# Reading a binder's grip on an XRE-family regulator

The most distinctive residue on this target's binding face is an arginine. It sits on a helix where the starting binder surrounds it with acidic side chains, and much of the rest of the site is greasy. A good binder has to satisfy both characters at once.

The target is a transcriptional regulator from Micromonosporaceae containing an XRE-family helix-turn-helix domain, a fold that typically binds DNA. The sequence used may be only one domain of it. The binder is a 70-residue minibinder made of four helices. Every structure and every binding outcome below is computed, not measured in a laboratory, and whether any of these designs really binds is unknown.

Target sequence: MATDDSPQAAFARFVRRAVDDAKNARGWTVNDLASETGVGRSTLFRWLAGDWHDYPELAKVQNFCAALDVPVSAAFRALNMPGRTPGMTARPSRVDKDLQVILDRLTDPTVSAAEKRHIREALRRLATRPIRKTA

Starting binder sequence: SPEDEDDQKLVSFIKSLLRNAARDPEFAEILIESPDSTMEQLIRGMSMSEENKEIAIALERYIKERLKNQ

Predicted structure:
């Protein structure tokens, strides 16, 4: 039983859109959806109805998104997890251009396997050592 | 190769977070306020190696902290 702008209502709208797209593109029923996504029919109906209290199991959400070719980030947005502080506004930001360059190198086919290993090590180090170097 | 495909999954996920946070203030807000356990559960359900899942979890937290500290 969802209220306006609740995570339950937002996720229900996301699920309904994804389901409708699958019906239109593929002719699937809800039973077909359950079979293809691995998400049980009762779970799908609870999602559509907004009938949950704890956040949906994210492994099930990912299976749903993968089967329907929907980005997981769209599901995350629909879950509306952080809407508890309406006055707090994150600004559009440029997060670390250096991180983006490093990520590009990891998928660059001209970069050696040894260098890719060093890149993964660097990424792990970034993650385990908080760095507070800002201009 | 399987390792290259695995790295592509990691990179694609992290770039998606960066791109959406940079151009969508609502997405950035959602990411900042999301519980760490929720993001970890999402990442652990992805189809990639455990090494790259650990990196993805760590990078998601790094990005979240950078956004909080702007």
């Amino acid at each position: 039983m969802a209220t306006d702008d609740s995570p339950q209502a937002a996720f229900a709208r996301f699920v309904r859109r994804a389901v409708d797209d699958a019906k239109n593109a593929r002719g699937w029923t809800v039973n077909d959806l359950a079979s293809e996504t691995g998400v049980g029919r009762s779970t799908l109906f609870r999602w559509l109805a907004g009938d949950w209290h704890d956040y949906p199991e994210l492994a099930k959400v990912q299976n749903f998104c993968a089967a329907l070719d929907v980005p997981v980030s769209a599901a995350f947005r629909a879950l509306n997890m952080p809407g508890r502080t309406p006055g707090m506004t994150a600004r559009p930001s440029r997060v670390d251009k250096d991180l983006q360059v490093i990520l590009d190198r990891l998928t660059d086919p001209t970069v050696s396997a040894a260098e890719k290993r060093h890149i993964r090590e660097a990424l792990r180090r970034l993650a385990t050592r908080p760095i507070r170097k800002t201009a | 190769s399987p390792e290259d495909e695995d790295d592509q999954k990691l990179v694609s996920f992290i770039k998606s977070l960066l791109r959406n946070a940079a151009r969508d203030p609502e997405f950035a807000e959602i990411l900042i306020e999301s519980p760490d356990s929720t993001m970890e559960q999402l990442i652990r359900g992805m189809s990639m190696s455990e090494e790259n899942k650990e990196i993805a979890i760590a990078l998601e937290r790094y990005i979240k902290e950078r956004l909080k500290n702007q």

That arginine is the target's R120. In the starting model, binder D7 and E51 form salt bridges with it, and D4 pairs with the target's K116 nearby. Helix 1 of the binder lays V11 and I14 on the target's L103, while F27 and I30 on helix 2 reach F76. Each variant below is compared with the parent, meaning the best design so far.

## S16D

S16 lies on helix 1 and has no steady contact with the target. The substitution swaps a small polar side chain for an acidic one. Does S16D do anything to binding at all?

Prediction: Not really, it's neutral. The parent stays as it was.

In the model, D16 now packs against the target's Q62. A single contact with an uncharged residue probably adds little, since the new charge has no basic partner there.

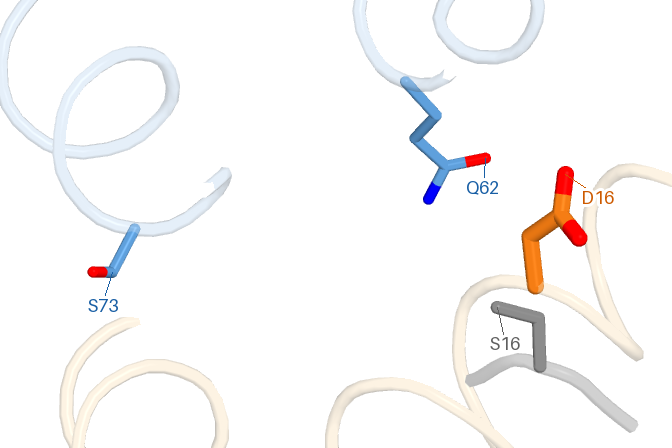
S16D beside target residues Q62 and S73, with the old side chain gray, the new one orange and the target's residues blue. Only one of the repeated predictions is pictured each time, with dashes for its possible hydrogen bonds; some don't hold up in repeat predictions, and the text doesn't count them.

## K15P + L18T + I32N

K15, on helix 1, packs on the target's L103 and forms a salt bridge with D104. L18, one turn along, packs on L99 and Q100. I32, on helix 2, has no steady target contact. Is this variant worth synthesizing if the goal is tighter binding?

Prediction: No, it probably binds worse. The parent is kept.

The model no longer places the three new residues reliably. Proline disrupts helices and cannot replace lysine's charge, which may be part of the problem, but the trio can't be separated.

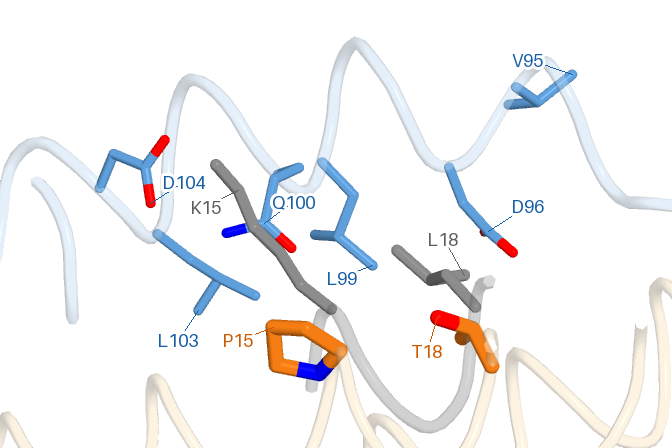
K15P and L18T near target residues V95, D96, L99, Q100, L103 and D104.

## G45H

G45 sits near the end of helix 3 without a steady target contact. Histidine gives it a ring that could reach the target's loop. Would G45H tighten or loosen the grip on the target?

Prediction: Neither, likely. The parent carries on unchanged.

H45 only grazes the target's D54 and Y55, and elsewhere E29 gives up its contact with M88. The new ring probably sits too loosely against the loop to matter.

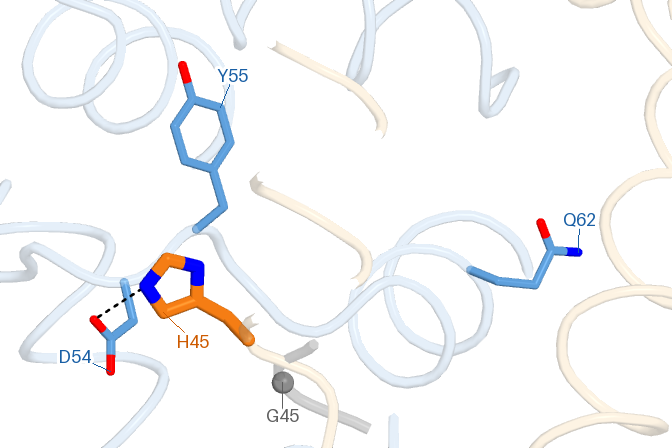
G45H near target residues D54, Y55 and Q62.

## M46Q

M46 is in the loop after helix 3 and makes no steady contact with the target. Glutamine is similar in length but polar. Does M46Q undermine what the parent already does well against the target?

Prediction: No, it builds on it, and by a large margin. This variant becomes the parent.

Q46's side chain hydrogen-bonds to the backbone of the target's P56 and L58 and packs on E57. Q41 also gains contact with Y55, while E51 loses its salt bridge with R120. The likely reason is that an amide can satisfy exposed backbone polar groups, which methionine cannot.

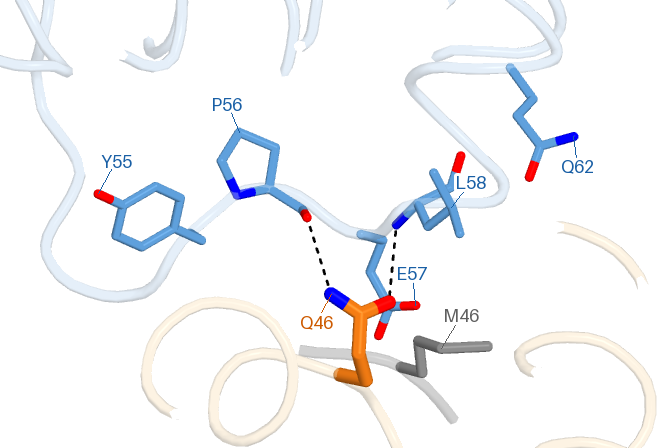
M46Q beside target residues Y55, P56, E57, L58 and Q62.

## D7V + F27M + A28L

D7 on helix 1 holds a salt bridge with R120 and also packs on L106. On helix 2, F27 packs on V72, S73 and F76, while A28 only brushes S93. What is the verdict on this trio: a help, a hindrance, or neither?

Prediction: Neither, really. The parent remains.

V7 still packs on L106 and R120 but loses the charge pairing. M27 covers the same three residues as phenylalanine did, and L28 reaches R91 and P92. E51 regains its salt bridge with R120, which may offset the missing acid at position 7.

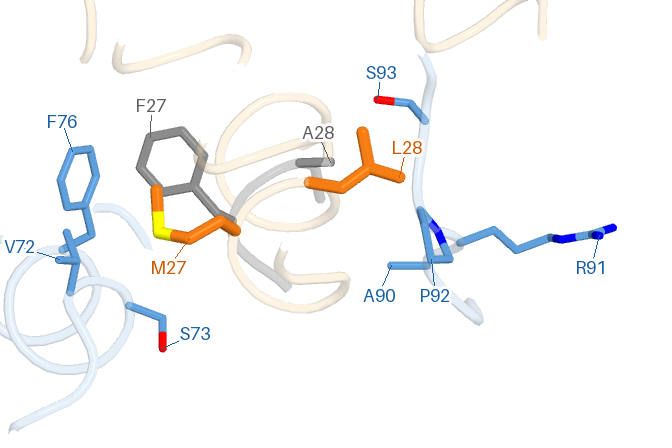
F27M and A28L near target residues V72, S73, F76, A90, R91, P92 and S93.

## L10I + F27R + R66L

L10, on helix 1, lightly touches the target's L106. F27 packs on V72, S73 and F76, and R66, on helix 4, sits near D96. Does this combination do anything to binding at all?

Prediction: Yes, it weakens it, and severely. The parent is retained.

None of the three new side chains has a dependable place in the model. Arginine is a poor match for the greasy surface around V72 and F76, so F27R is a plausible contributor, though nothing here isolates it.

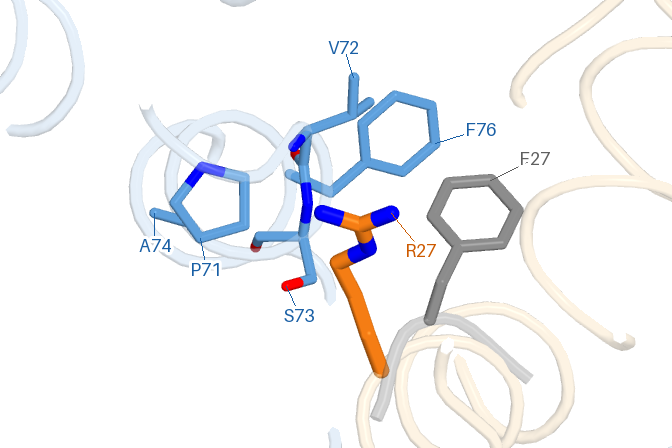
F27R, laid onto the earlier design's pose, near target residues P71, V72, S73, A74 and F76.

## E33Y + Q70K

E33, at the end of helix 2, lightly touches the target's G83. Q70, the last residue, packs on S93 and R94, and its side chain hydrogen-bonds to the backbone of R94. Is this variant worth synthesizing for tighter binding?

Prediction: Probably not; binding looks unchanged. The parent stays.

Y33 packs on T85 and M88, but K70 merely grazes T134. Y62 also trades L99 for V95, and P25 loses A90. The aromatic contact gained at one end may be cancelled by what is lost at the other.

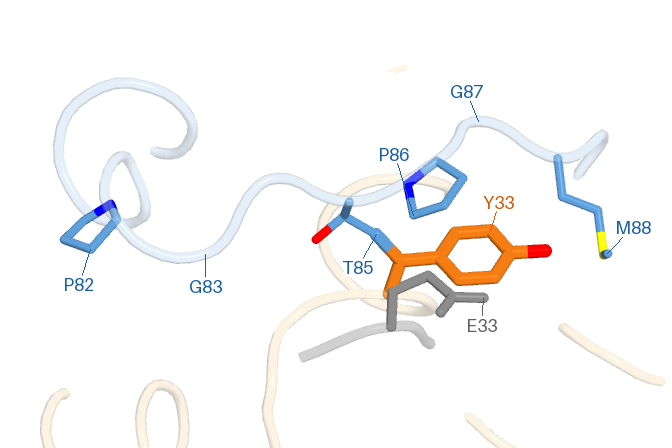
E33Y near target residues P82, G83, T85, P86, G87 and M88.

## L18Q

L18 on helix 1 packs on the target's V95, L99 and Q100. Glutamine keeps some length but replaces a greasy side chain with a polar one. Would L18Q tighten or loosen the grip on the target?

Prediction: Tighten it. The variant takes over as the parent.

Q18 makes only light contact with V95, D96, L99, Q100 and L103. Meanwhile K15 gains packing on Q100, and Y62 gains A127. A polar side chain probably suits this mixed patch, which includes D96 and Q100, better than leucine does.

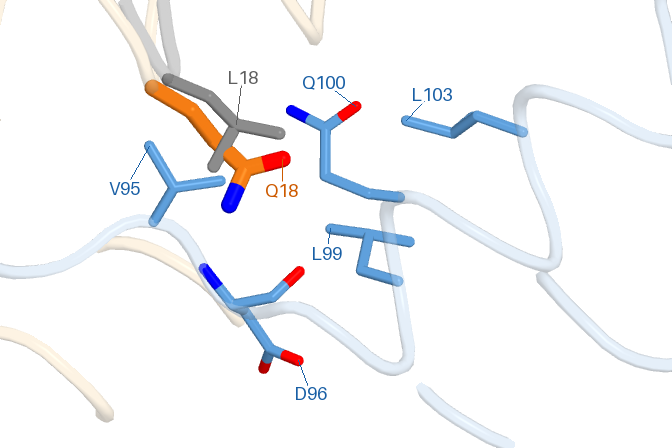
L18Q among target residues V95, D96, L99, Q100 and L103.

## Q18L + E26D + Q46M

Two of these substitutions restore starting residues. Q18 lightly touches a patch from V95 to L103, and Q46 bonds to the backbone of P56 and L58. E26, on helix 2, packs on S73 and R77 and forms a salt bridge with R77. Does the trio undermine what the parent already does well?

Prediction: Yes, it undermines it, by a wide margin. The parent is unchanged.

The model gives no trustworthy placement for any of the three. Losing both glutamines is a likely cause, since each arrived with a predicted gain, but the share owed to the shorter acid at position 26 is unknown.

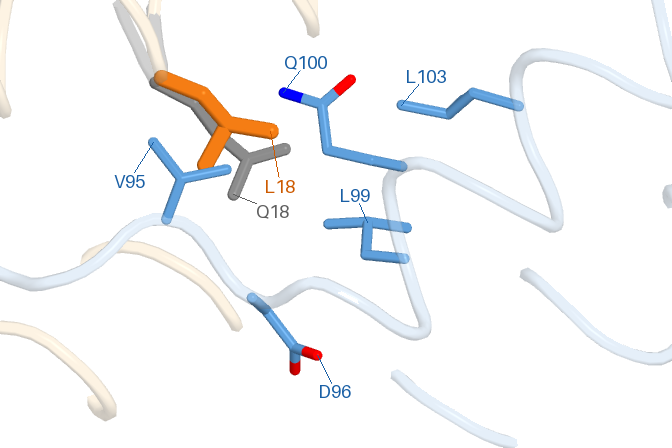
Q18L among target residues V95, D96, L99, Q100 and L103.

## T38I

T38 opens helix 3 and packs on the target's N80. Isoleucine is larger and entirely greasy. What is the verdict on T38I: a help, a hindrance, or neither?

Prediction: Neither, really. The parent holds its place.

I38 shifts its packing from N80 to M81, and Q8 picks up T107. Exchanging a polar neighbor for a greasy one suits isoleucine, but it appears to be a swap of contacts, not a net gain.

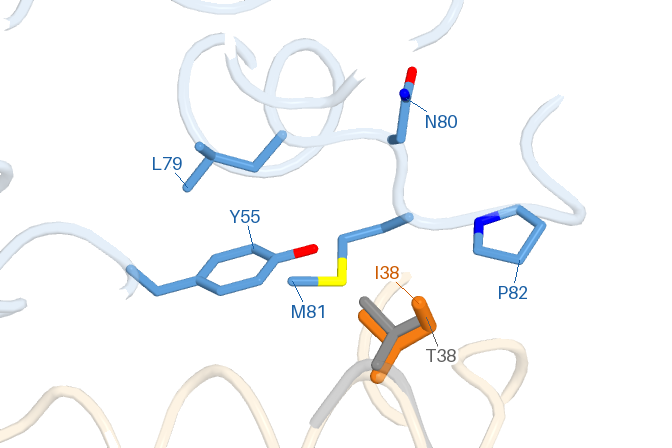
T38I near target residues Y55, L79, N80, M81 and P82.

## L42M + G45R

L42, in the middle of helix 3, packs on the target's Y55 and F76. G45, one turn later, lightly touches D54, Y55 and E57. Does this pair do anything to binding at all?

Prediction: Yes, it weakens it, and by a lot. The parent goes forward as before.

M42 keeps Y55 and gains M81 but loses F76. R45 packs on Y55, while Q41 lets go of that same tyrosine. A bulky arginine in glycine's place may crowd the loop, although the pair doesn't show which substitution does the harm.

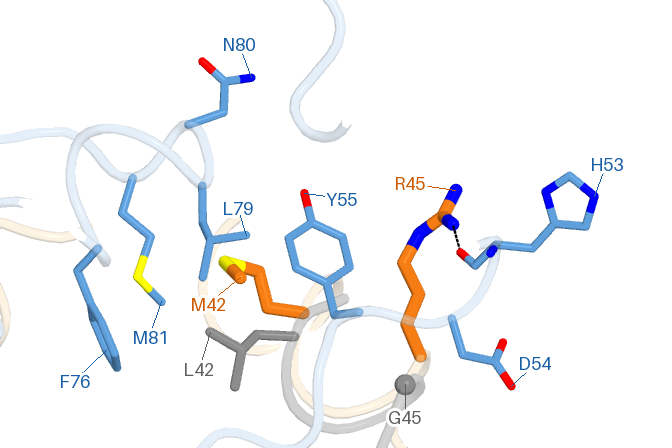
L42M and G45R near target residues H53, D54, Y55, F76, L79, N80 and M81.

## Y62R

Y62 on helix 4 hydrogen-bonds to the target's D96 and packs on L99, L126 and A127. Arginine is long and positively charged. Is Y62R worth synthesizing if the goal is tighter binding?

Prediction: Probably not; binding looks unchanged. The parent persists.

R62 forms a salt bridge with D96 and packs on L126 and I131, but the contacts with L99 and A127 go, and I63 also leaves L99. The charge pairing probably makes up for the lost greasy contact.

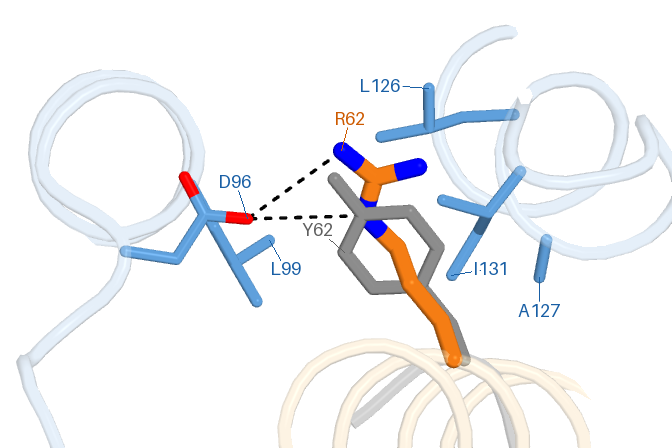
Y62R near target residues D96, L99, L126, A127 and I131.

## F13W + A22L + Y62L

F13 on helix 1 packs on the target's L58, and A22, further along, brushes S93 and V95. Y62 holds D96 by a hydrogen bond and packs on L99, L126 and A127. Would this trio tighten or loosen the grip?

Prediction: Loosen it, by a large amount. The parent is kept.

W13 loses its steady target contact, L22 packs on S93 and V95, and L62 retains only L126. Leucine cannot hydrogen-bond to D96 through its side chain, which may contribute, but the three effects are tangled together.

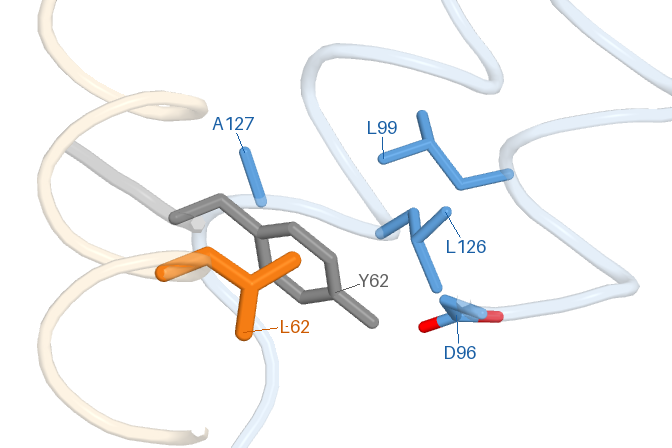
Y62L near target residues D96, L99, L126 and A127.

## L10F + S16D + E29Q

L10 lightly touches the target's L106, and S16 hydrogen-bonds to Q62. E29, on helix 2, has no steady contact. Does this combination undermine what the parent already does well?

Prediction: No, it builds on it. This variant becomes the parent.

F10 packs on L103, L106 and L123; D16 keeps its bond to Q62 and packs on it; Q29 packs on A90. Phenylalanine's larger greasy surface is a likely contributor. S16D was neutral alone in the starting design, but the three are not separated here.

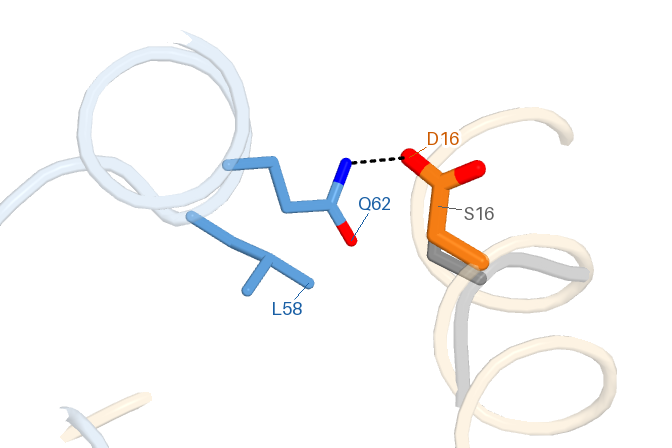
S16D near target residues L58 and Q62.

## L42M + Q46M

L42 packs on Y55 and F76. Q46 holds the backbone of P56 and L58 through its side chain and packs on E57; this substitution returns it to the starting methionine. What is the verdict on the pair: a help, a hindrance, or neither?

Prediction: A help. The variant is the new parent.

M42 packs on Y55, L58, F76 and M81, and its backbone bonds to that of L58. M46 packs on A59. The backbones of F13 and L17 both bond to Q62, although D16 loses it. Flexible methionine may fit this greasy pocket better than leucine, but the pair shares the credit.

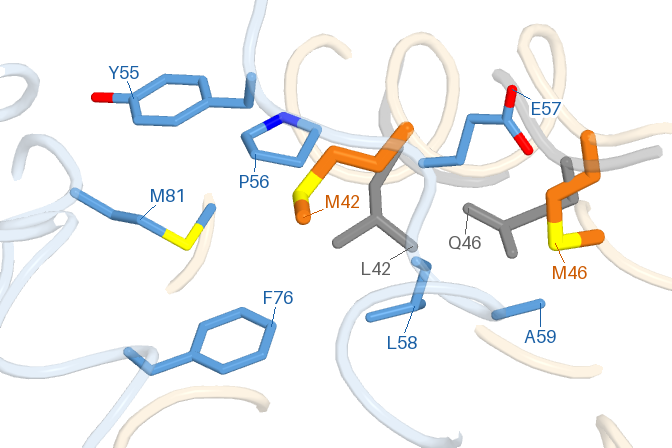
L42M and Q46M near target residues Y55, P56, E57, L58, A59, F76 and M81.

## P25V + M39V

P25 starts helix 2, and its backbone hydrogen-bonds to that of the target's A90. M39, on helix 3, lightly touches L58 and M81. Does this pair do anything to binding at all?

Prediction: Yes, it weakens it, heavily. The parent stands.

V25 only brushes A90, and V39 only brushes F76. Q29 gains bonds to the backbone of M88 and A90, but F13 and L17 lose theirs to Q62. Those lost bonds may matter, though neither valine can be blamed alone.

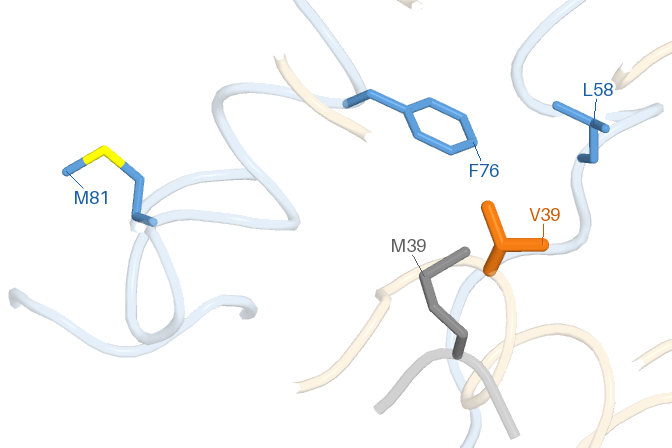
M39V near target residues L58, F76 and M81.

## A22Y

A22, near the end of helix 1, packs on the target's R94. Tyrosine adds a large aromatic ring. Is A22Y worth synthesizing if the goal is tighter binding?

Prediction: Probably not; binding looks unchanged. The parent is not replaced.

Y22 packs on S93, R94 and V95, and the backbone of A21 bonds to S93. Q18, however, loses V95. The wider contact may simply be paid for by that loss.

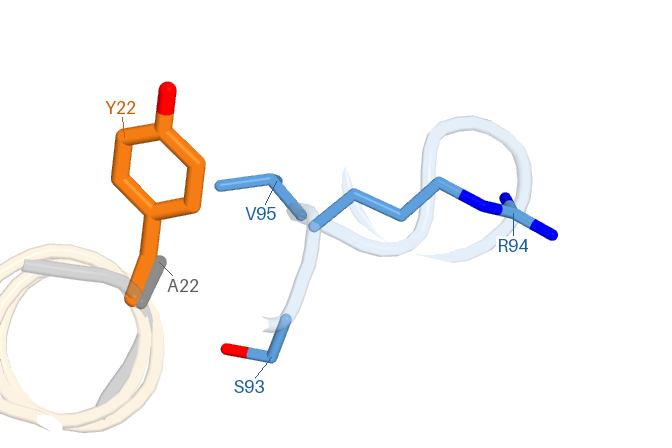
A22Y near target residues S93, R94 and V95.

## E65D

E65 lies on helix 4 and has no steady contact with the target. Aspartate keeps the charge on a shorter side chain. Would E65D tighten or loosen the grip?

Prediction: Neither, likely. The parent is left alone.

D65 just grazes I131. With the charge preserved and no contact to lose, little change is what one would expect.

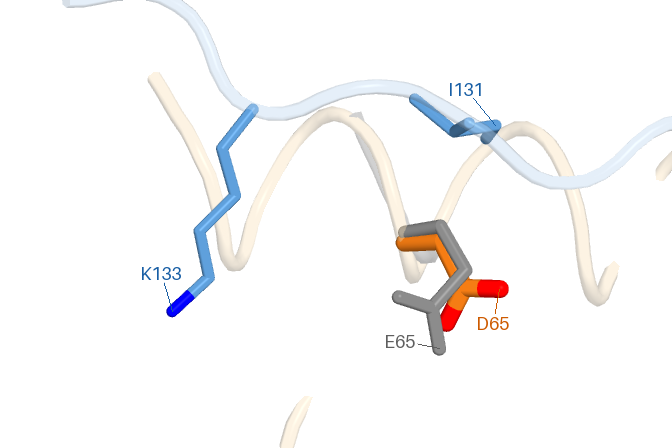
E65D near target residues I131 and K133.

## A58G + L67M

A58, on helix 4, packs on the target's A127. L67, two turns further on, lightly touches S93. Does this pair undermine what the parent already does well?

Prediction: Yes, it undermines it. The parent remains the best design.

G58 barely meets A127, while M67 packs on S93. F13 loses its backbone bond to Q62, and P25 loses its bond to A90. Glycine has no side chain to offer and loosens helices, a plausible cause that the pairing leaves unproven.

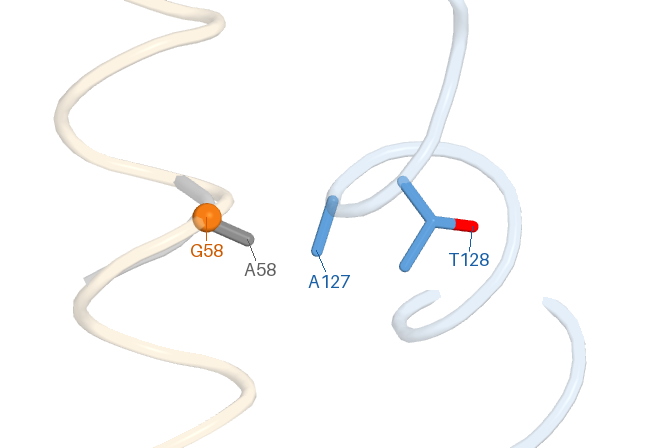
A58G near target residues A127 and T128.

## The design that comes out ahead

The overall best is the variant that arrived with L42M + Q46M. It differs from the start by L10F, S16D, L18Q, E29Q and L42M; position 46 is methionine again. Its predicted binding is far better than the starting design's.

Final binder sequence: SPEDEDDQKFVSFIKDLQRNAARDPEFAQILIESPDSTMEQMIRGMSMSEENKEIAIALERYIKERLKNQ

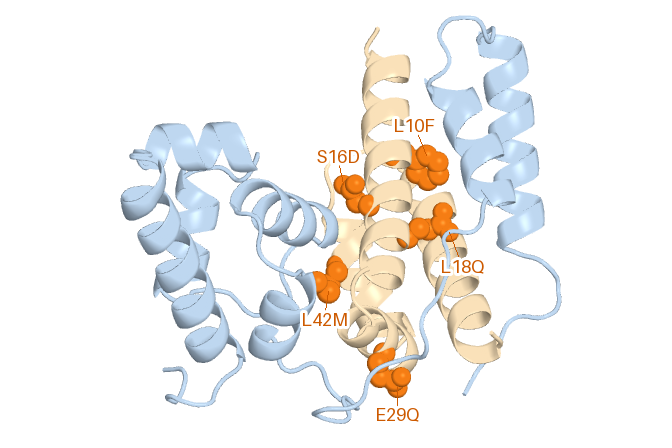
The whole final complex, with the target pale blue, the binder pale orange and the side chains that differ from the start as orange spheres.

## What this target wants from a binder

The predictions favor a binder that matches the site's two characters. Around R120, K116 and R124, they favor acids: E3, D4, D7 and E51 all form salt bridges in the final model. No single acid is clearly essential, since D7V came through neutral in company.

Along helix 1, positions 10, 11 and 14 call for greasy side chains against L103 and L106. Phenylalanine at 10 belongs to a winning trio, so its own share is uncertain. K15 suits D104, and proline there is best avoided. Position 18 is the clearest lesson: glutamine alone improves on leucine, and in the final model its side chain bonds to the backbone of D96.

On helix 2, position 27 wants a greasy side chain for V72 and F76. Methionine was tolerated there, while arginine appeared in a variant that failed badly. P25 looks worth keeping for its backbone bond to A90, though it was only tested alongside M39V.

On helix 3, methionine at 42 reaches Y55, L58, F76 and M81, but it helped beside Q46M and not beside G45R. Position 46 depends on its surroundings: glutamine was a large gain in the starting design, yet methionine belongs to the final one. At 45, histidine brought nothing and arginine came with a steep loss, so glycine is the safer choice.

On helix 4, position 62 favors a side chain that can pair with D96. Tyrosine and arginine look equivalent, while leucine appeared only in a losing trio. Alanine at 58 seems preferable to glycine, with the same caution about paired changes.

Positions 38 and 65 tolerated their single substitutions, as did 22 with tyrosine, so they offer room to vary but no predicted gain so far. The broader habit to avoid is judging a substitution by its new contacts alone: several variants gained one contact while losing another, and their predicted binding did not improve.